A nanobody against a Streptomyces antitoxin

The target was a prevent-host-death family antitoxin from a Streptomyces type II toxin-antitoxin system: METTSGSADDLRSGWSPVLTRVRLKAAHHVVTRHGHAAAVLVPAAWHAQAGGTVTDTITAETAVRGLSDLLDRAQGGEHVAVTHRGKPAAVAVPPEWHAQTTSSAPDDRADTTAQAVTDPT

The starting binder was a 120-residue nanobody: QVQLQESGGGLVQPGGSLRLSCAASGFTLSDSANYWVRQAPEKGLEWVSTIYPDSDTTYYKDSVKGRFTVSRDNAKNTLYLQMNSLKPEDAAQYYCAAPVRIHGRVETYRGQGTQVTVSS

Folding the sequences together gives this model.
């Protein structure tokens, strides 16, 4: 798994190349704010395989324009999908969720995450 | 009232097919991504498939890819899972799941599930 990192400011000016690496190269990109991880951009396919669920799907234009809001949502525990030409390409996820998910075996990861999505009460 | 109702399970022989349905009420399925998950005896919940609001973006667990097809009929607010070439390891209770936003909060809902049994 390939991981890159950059600040929120870097991402605003370099959004297109980062999203392209996540979408086409399956890279994970850590976004920092004030020196701390605020979100991770992950491939939509990987996110699904890890048992993740999203609360919203927004366009890349909306994500860039409201990047601070996107990072706030991810720090608050939301997973937000970002589209490329109408199709989900990346998901912004909480850094702690990402750390837990990537430190587990794939079978364990799927079971743990799927259990979280099946609590309807 | 938010509700998900799975149906279409049953007993089939290996190599057989089943079509599961998940009727949703009280919310719109296509507002978010929807999921099929399953639980076999002695295992936790296992992700099977995801479908996004565009209906064309779908993902599958590797072991079911090529055999299972997820789809959604937005006019009927119903999610489907077509399961072909069924194997004994596919036997499980199958659930659909969806995140639902109610008064600014998001909760993940699932139904009671439908049983799929594969036996010789």
């Amino acid at each position: 798994m390939e991981t890159t990192s950059g600040s929120a400011d870097d991402l605003r000016s370099g959004w297109s190349p980062v999203l392209t690496r996540v979408r086409l190269k399956a890279a994970h990109h850590v976004v920092t704010r004030h020196g701390h991880a605020a979100a991770v951009l992950v491939p939509a396919a990987w996110h699904a395989q890890a048992g993740g669920t999203v609360t919203d799907t927004i366009t890349a234009e909306t994500a860039v324009r409201g990047l601070s809001d996107l990072l706030d949502r991810a720090q608050g525990g939301e997973h937000v999908a970002v589209t490329h030409r109408g199709k989900p390409a990346a998901v912004a996820v909480p850094p702690e969720w990402h750390a837990q998910t990537t430190s587990s075996a794939p079978d364990d990861r799927a079971d743990t995450t799927a259990q979280a999505v099946t609590d309807p009460t | 009232q938010v509700q998900l109702q799975e149906s279409g399970g049953g007993l089939v022989q290996p190599g057989g097919s089943l079509r599961l349905s998940c009727a949703a009420s009280g919310f719109t399925l296509s507002d978010s991504a929807n999921y099929w998950v399953r639980q076999a005896p002695e295992k936790g919940l296992e992700w099977v498939s995801t479908i996004y609001p565009d209906s064309d973006t779908t993902y599958y667990k590797d072991s079911v890819k090529g055999r299972f097809t997820v789809s959604r009929d937005n006019a009927k607010n119903t999610l489907y899972l077509q399961m072909n070439s069924l194997k004994p390891e596919d036997a499980a209770q199958y659930y659909c799941a969806a995140p639902v936003r109610i008064h600014g909060r998001v909760e993940t809902y699932r139904g009671q599930g439908t049983q799929v049994t594969v036996s010789s």

The structures and binding outcomes here are all computer predictions, with nothing measured. Numbering is sequential along each chain and follows no antibody scheme.

The site spanned helices, strands and loops. The binder's CDR2 lay against the target's helical Ala44, Ala45 and Ala48 and its strand residues Ala81, Lys87 and Pro88. CDR1 met target Thr53 and Val54, CDR3 reached Thr55, Glu78 and the C-terminal stretch, and the framework also touched the helix and that stretch. Each design was made from the best one so far, the parent, and compared with it. Mutations always refer to the binder.

Y59W replaced a CDR2 tyrosine that rested on target Ala44, Ala45 and Ala48. The substitution reduced predicted affinity. The complex could not be modelled reliably, so I can only suggest that the larger indole fitted poorly against this helix.

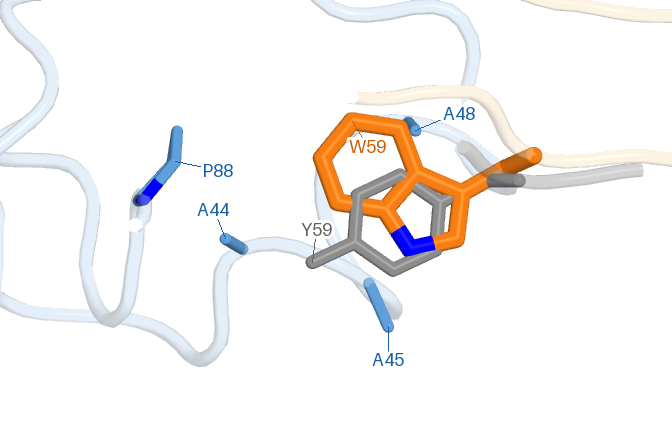
Y59W, with the old side chain in gray, the new one in orange, and target Ala44, Ala45, Ala48 and Pro88 in blue. The close-ups each come from a single predicted structure, whose polar contacts are dashed; the text counts only contacts that most of the models share.

Y52L changed another CDR2 tyrosine, which lay against target Ala81 and Pro88. Predicted binding went down, and the binder's placement became uncertain. Leucine is hydrophobic, but it may have been a poor substitute for a flat ring against proline.

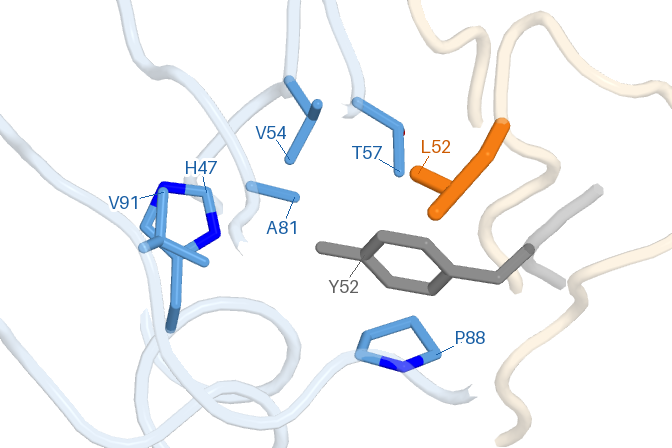
Y52L beside target Val54, Ala81, Pro88 and Val91.

D56Q and Y109M came together, altering a CDR2 aspartate salt-bridged to target Lys87 and a CDR3 tyrosine touching target Pro120. With both, the complex was predicted to form about as readily, and the parent stayed. The glutamine hydrogen-bonded to Lys87, while the methionine found no lasting partner. Neither original contact seemed essential, although opposing effects could have cancelled.

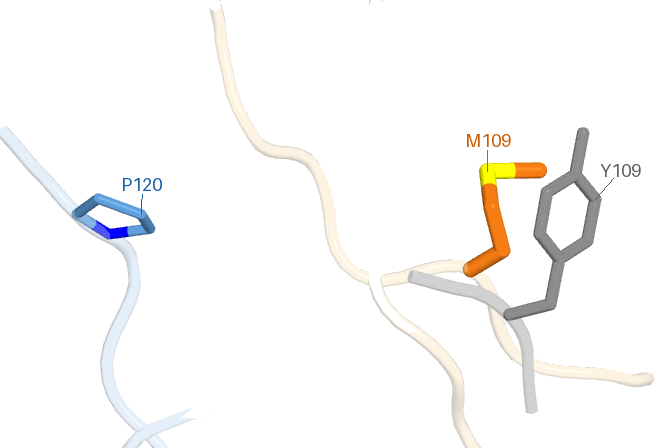
Y109M near target Pro120.

A97G and T108I both fell in CDR3, where the alanine grazed target Val117 and the threonine sat against it. When they were applied, computed binding went up, and this design became the parent. The glycine had no stable contact, and the isoleucine leaned on target Thr53. A larger nonpolar side chain might suit that threonine's methyl group, but neither mutation was tried alone.

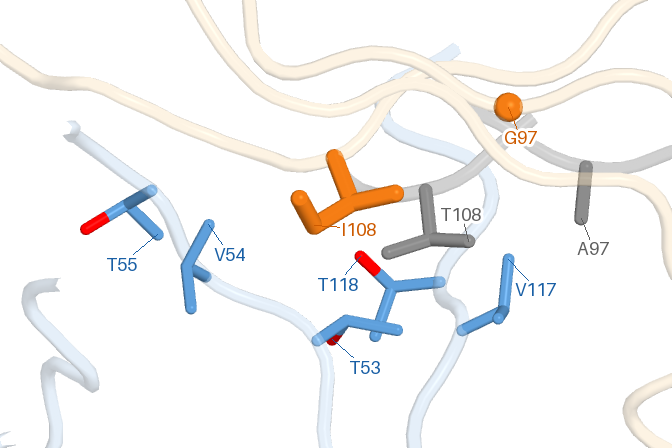
T108I and A97G with target Thr53, Thr55, Val117 and Thr118.

Y52I and P53S changed adjacent CDR2 residues, the tyrosine on target Ala81 and Pro88 and the proline on target Thr57. The pair sharply reduced predicted affinity and left no trustworthy docking arrangement. Losing the aromatic ring, loosening the loop, or both could have been responsible.

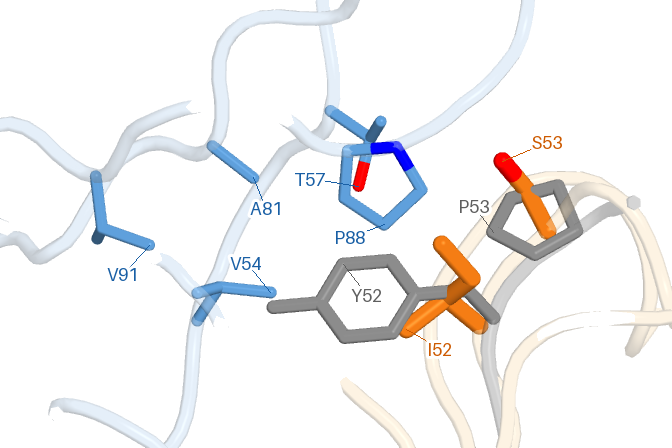
Y52I and P53S laid onto the parent's pose, near target Thr57, Ala81 and Pro88.

Y52W put a larger aromatic in place of the tyrosine on target Ala81 and Pro88. Modelled binding fell steeply. There was no dependable structure to inspect, but aromatic character alone was apparently insufficient, perhaps because the indole needed more room.

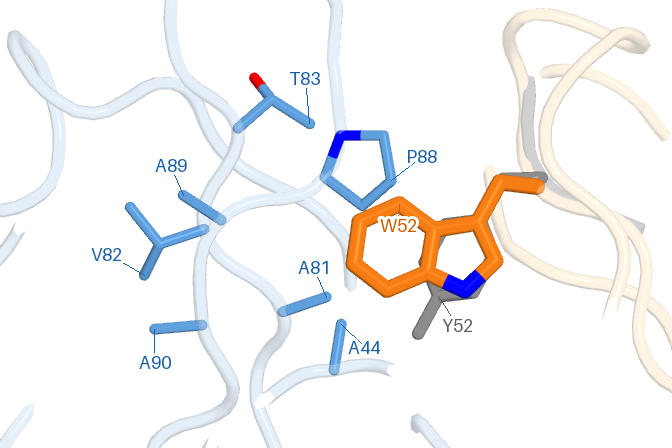
Y52W among target Ala44, Ala81, Thr83 and Pro88.

S32A and Y52F each removed a hydroxyl, one from a CDR1 serine hydrogen-bonded to target Thr57, the other from the tyrosine on target Ala81 and Pro88. The complex was predicted to form far less readily, and its geometry was unresolved. Either hydroxyl may have mattered, and this design could not distinguish them.

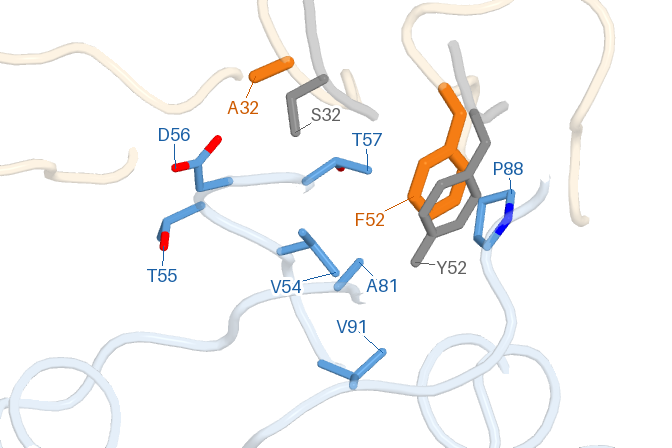
Y52F and S32A with target Asp56, Thr57, Ala81 and Pro88.

Y52M offered target Ala81 and Pro88 a flexible thioether in place of the ring. Once it was applied, expected binding dropped a long way, again with no convincing placement. Together with leucine and tryptophan, this suggested that the patch needed something more specific than hydrophobic bulk.

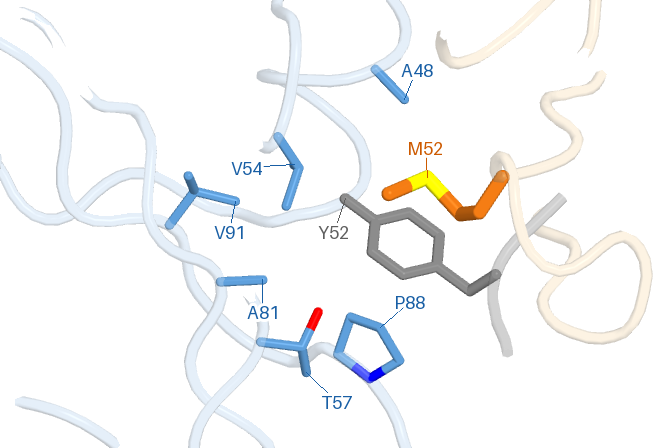
Y52M near target Val54, Ala81, Pro88 and Val91.

V106P replaced a CDR3 valine that touched target Thr55. The substitution enhanced predicted affinity and was carried forward. The proline kept that contact and also reached target Glu78. Its ring restricts the backbone, so it may have held the loop in a shape that fitted both residues.

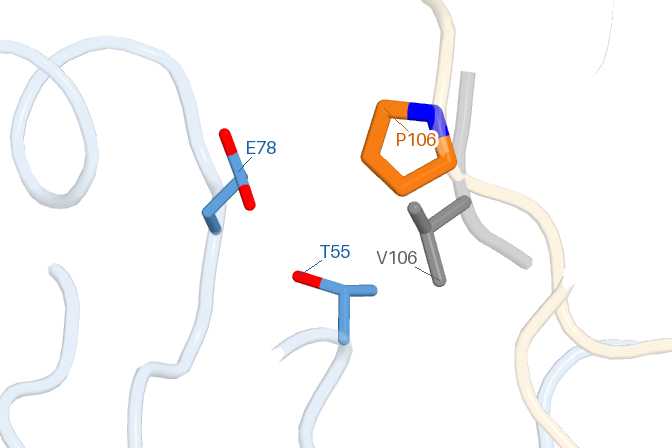
V106P beside target Thr55 and Glu78.

G97A and R105K restored the original alanine and exchanged one positive CDR3 side chain for another, where neither old residue had a persistent target contact. Predicted binding rose, giving a new parent. The alanine again just brushed target Val117, and the lysine made no steady contact. Those contacts did not explain the gain.

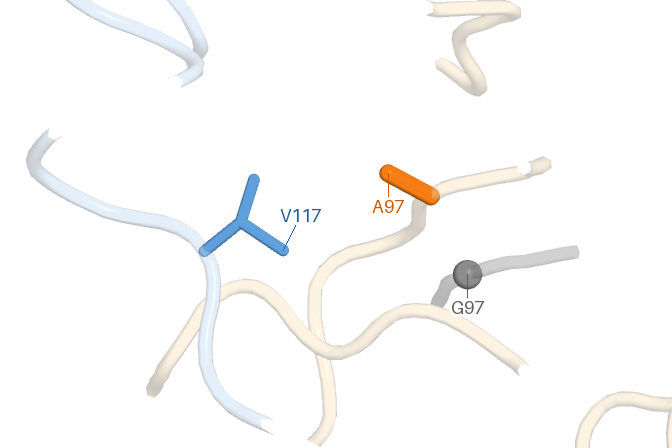
G97A near target Val117.

Y59H put a smaller ring where tyrosine covered target Ala44, Ala45 and Ala48. Upon this mutation, the modelled complex formed much less readily. Histidine retained Ala45 and Ala48 but missed Ala44. Elsewhere, binder Tyr52 lost target Ala81 and binder Ile108 lost target Thr55. The more polar ring probably covered the alanines less well, and may have shifted how the whole binder sat.

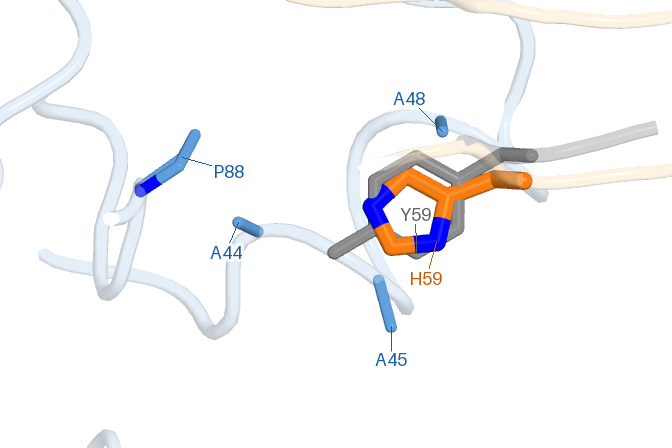
Y59H with target Ala44, Ala45, Ala48 and Pro88.

Y35D and T57E introduced two acids. Binder Tyr35 had rested on target Thr53 and hydrogen-bonded to the backbone of target Val54, while binder Thr57 touched target Pro88. With these applied, predicted binding went down. The aspartate only skimmed Thr53 and lacked the hydrogen bond, whereas the glutamate stayed on Pro88. Other binder residues gained contacts with target Gly86 and Pro88, but lost a salt bridge to Lys87 and packing against Ala114 and Ala116. I suspect the missing tyrosine, though the mutations were not separated.

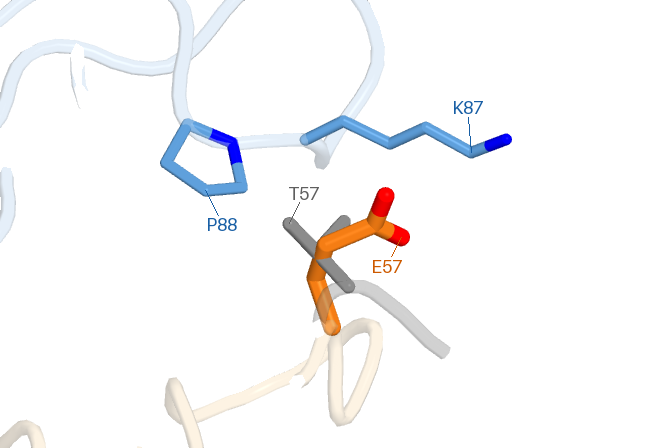
T57E beside target Lys87 and Pro88.

D56E lengthened an aspartate that in this parent hardly reached target Lys87. The substitution was roughly neutral for predicted affinity and was not kept. Glutamate made a salt bridge to the lysine, while binder Arg110 lost one to target Asp119. The two may have offset each other, or pairing with Lys87 may have been worth little.

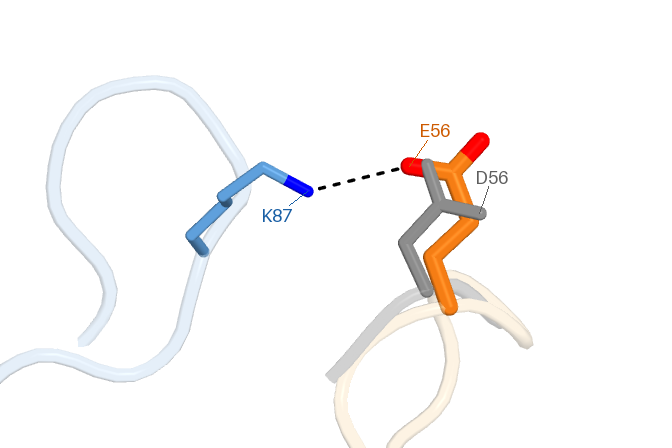
D56E near target Lys87.

S32A and P106V removed the serine that touched target Asp56 and hydrogen-bonded to target Thr57, along with the proline on target Thr55 and Glu78. Computed binding dropped sharply. The alanine had no stable contact, and the valine kept only Thr55. Valine had already fared worse than proline here, so the reversal probably contributed, and the lost hydrogen bond may have added to it.

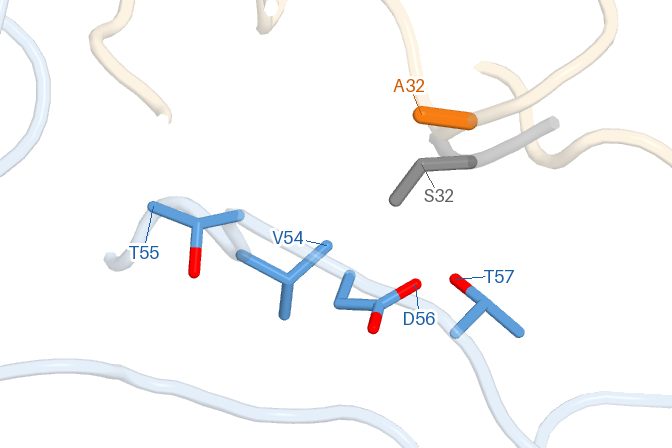
S32A along target Val54, Thr55, Asp56 and Thr57.

R101G removed a CDR3 arginine that sat close to the like charge of target Arg73. The complex was predicted to form less readily. Glycine made no lasting contact, and binder Ile108 came away from target Ala116. Any relief of repulsion was apparently outweighed, perhaps by a floppier loop. The arginine also paired with target Glu78 in the starting model, an option glycine lacked.

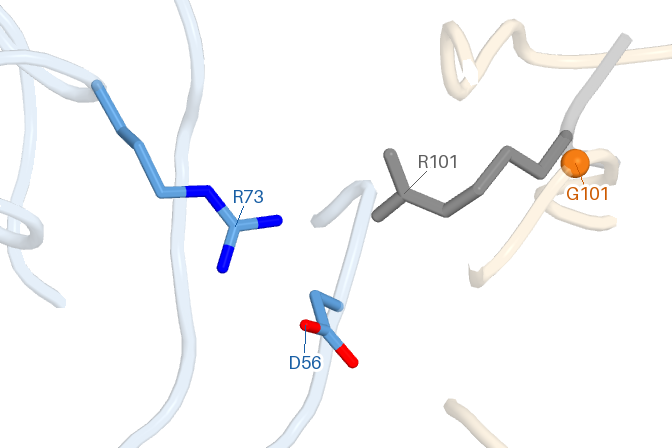
R101G near target Asp56 and Arg73.

Y52I and Y59R replaced both CDR2 tyrosines, one on target Ala81 and Pro88, the other on the target's helical alanines. When they were applied, predicted binding fell heavily and no reliable complex emerged. A charged arginine seemed ill suited to the alanines, but the loss could not be assigned to either mutation.

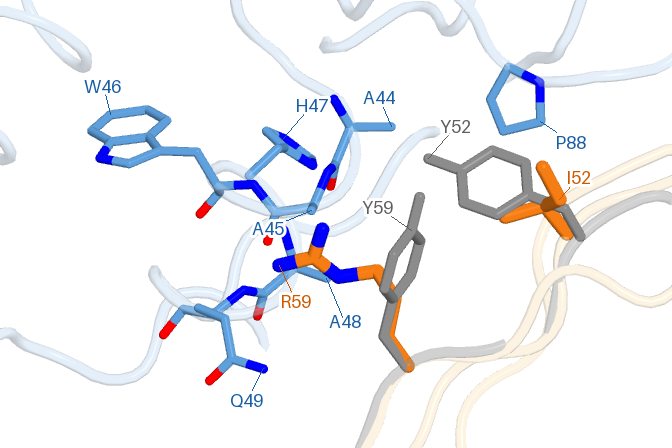
Y59R and Y52I laid onto the parent's pose, with target Ala44, Ala45, Ala48 and Pro88.

D54G removed a CDR2 aspartate salt-bridged to target Lys87. The substitution enhanced predicted affinity and was kept. Glycine itself held no steady contact, but binder Ser55 gained a hydrogen bond to the backbone of target Gly86, and binder Tyr59 traded target Ala44 for Pro88. Binder Ser32 lost its hydrogen bond to target Thr57, and binder Ile108 left target Thr55. Glycine's backbone freedom may have let CDR2 settle into a fit worth more than the salt bridge.

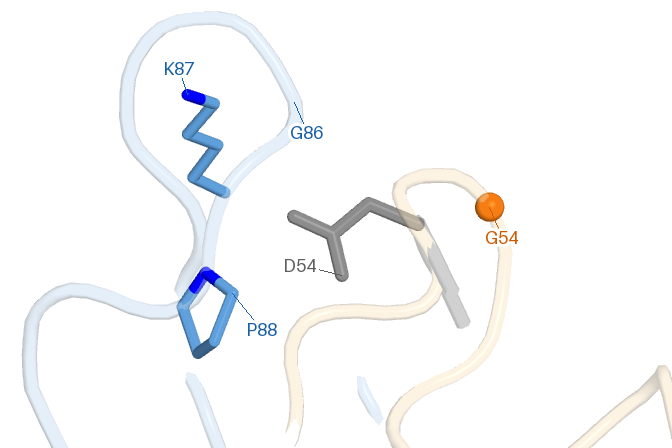
D54G beside target Gly86, Lys87 and Pro88.

That design was the best overall, differing from the start by D54G, R105K, V106P and T108I. Its predicted binding was far better than the starting binder's, and its interface was modelled with confidence. Its sequence was: QVQLQESGGGLVQPGGSLRLSCAASGFTLSDSANYWVRQAPEKGLEWVSTIYPGSDTTYYKDSVKGRFTVSRDNAKNTLYLQMNSLKPEDAAQYYCAAPVRIHGKPEIYRGQGTQVTVSS

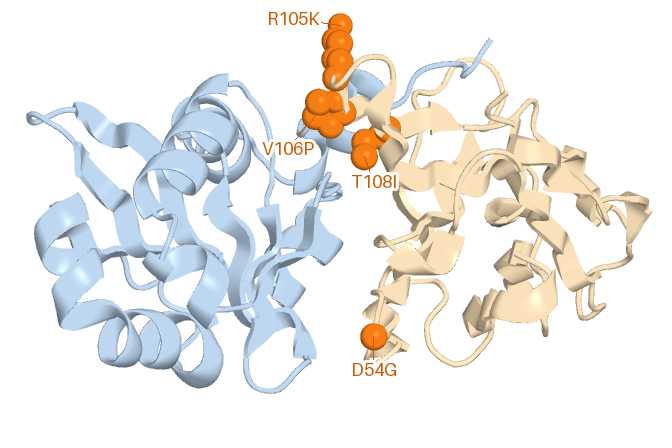
The final complex, with the target in pale blue, the binder in pale orange, and side chains that differ from the start as orange spheres.

For this target, the predictions favored two tyrosines in the binder's CDR2: Tyr52 against target Val54, Ala81 and Pro88, and Tyr59 against target Ala45, Ala48 and Pro88. Every design that replaced either fared worse, even with another aromatic. They also favored glycine at binder position 54, proline at 106 against target Thr55 and Glu78, and arginine over glycine at 101, where it paired with Glu78 in the final model.

Evidence from paired mutations more tentatively supported binder Tyr35 and Ile108 around target Thr53, with the isoleucine also meeting target Ala116 to Thr118, and keeping binder Ser32 and Pro53. Salt bridges to target Lys87 brought no evident advantage. The predictions thus favored well-fitted rings and suitably shaped loops, and argued against swapping out the CDR2 tyrosines or judging a mutation by its nearest charge alone.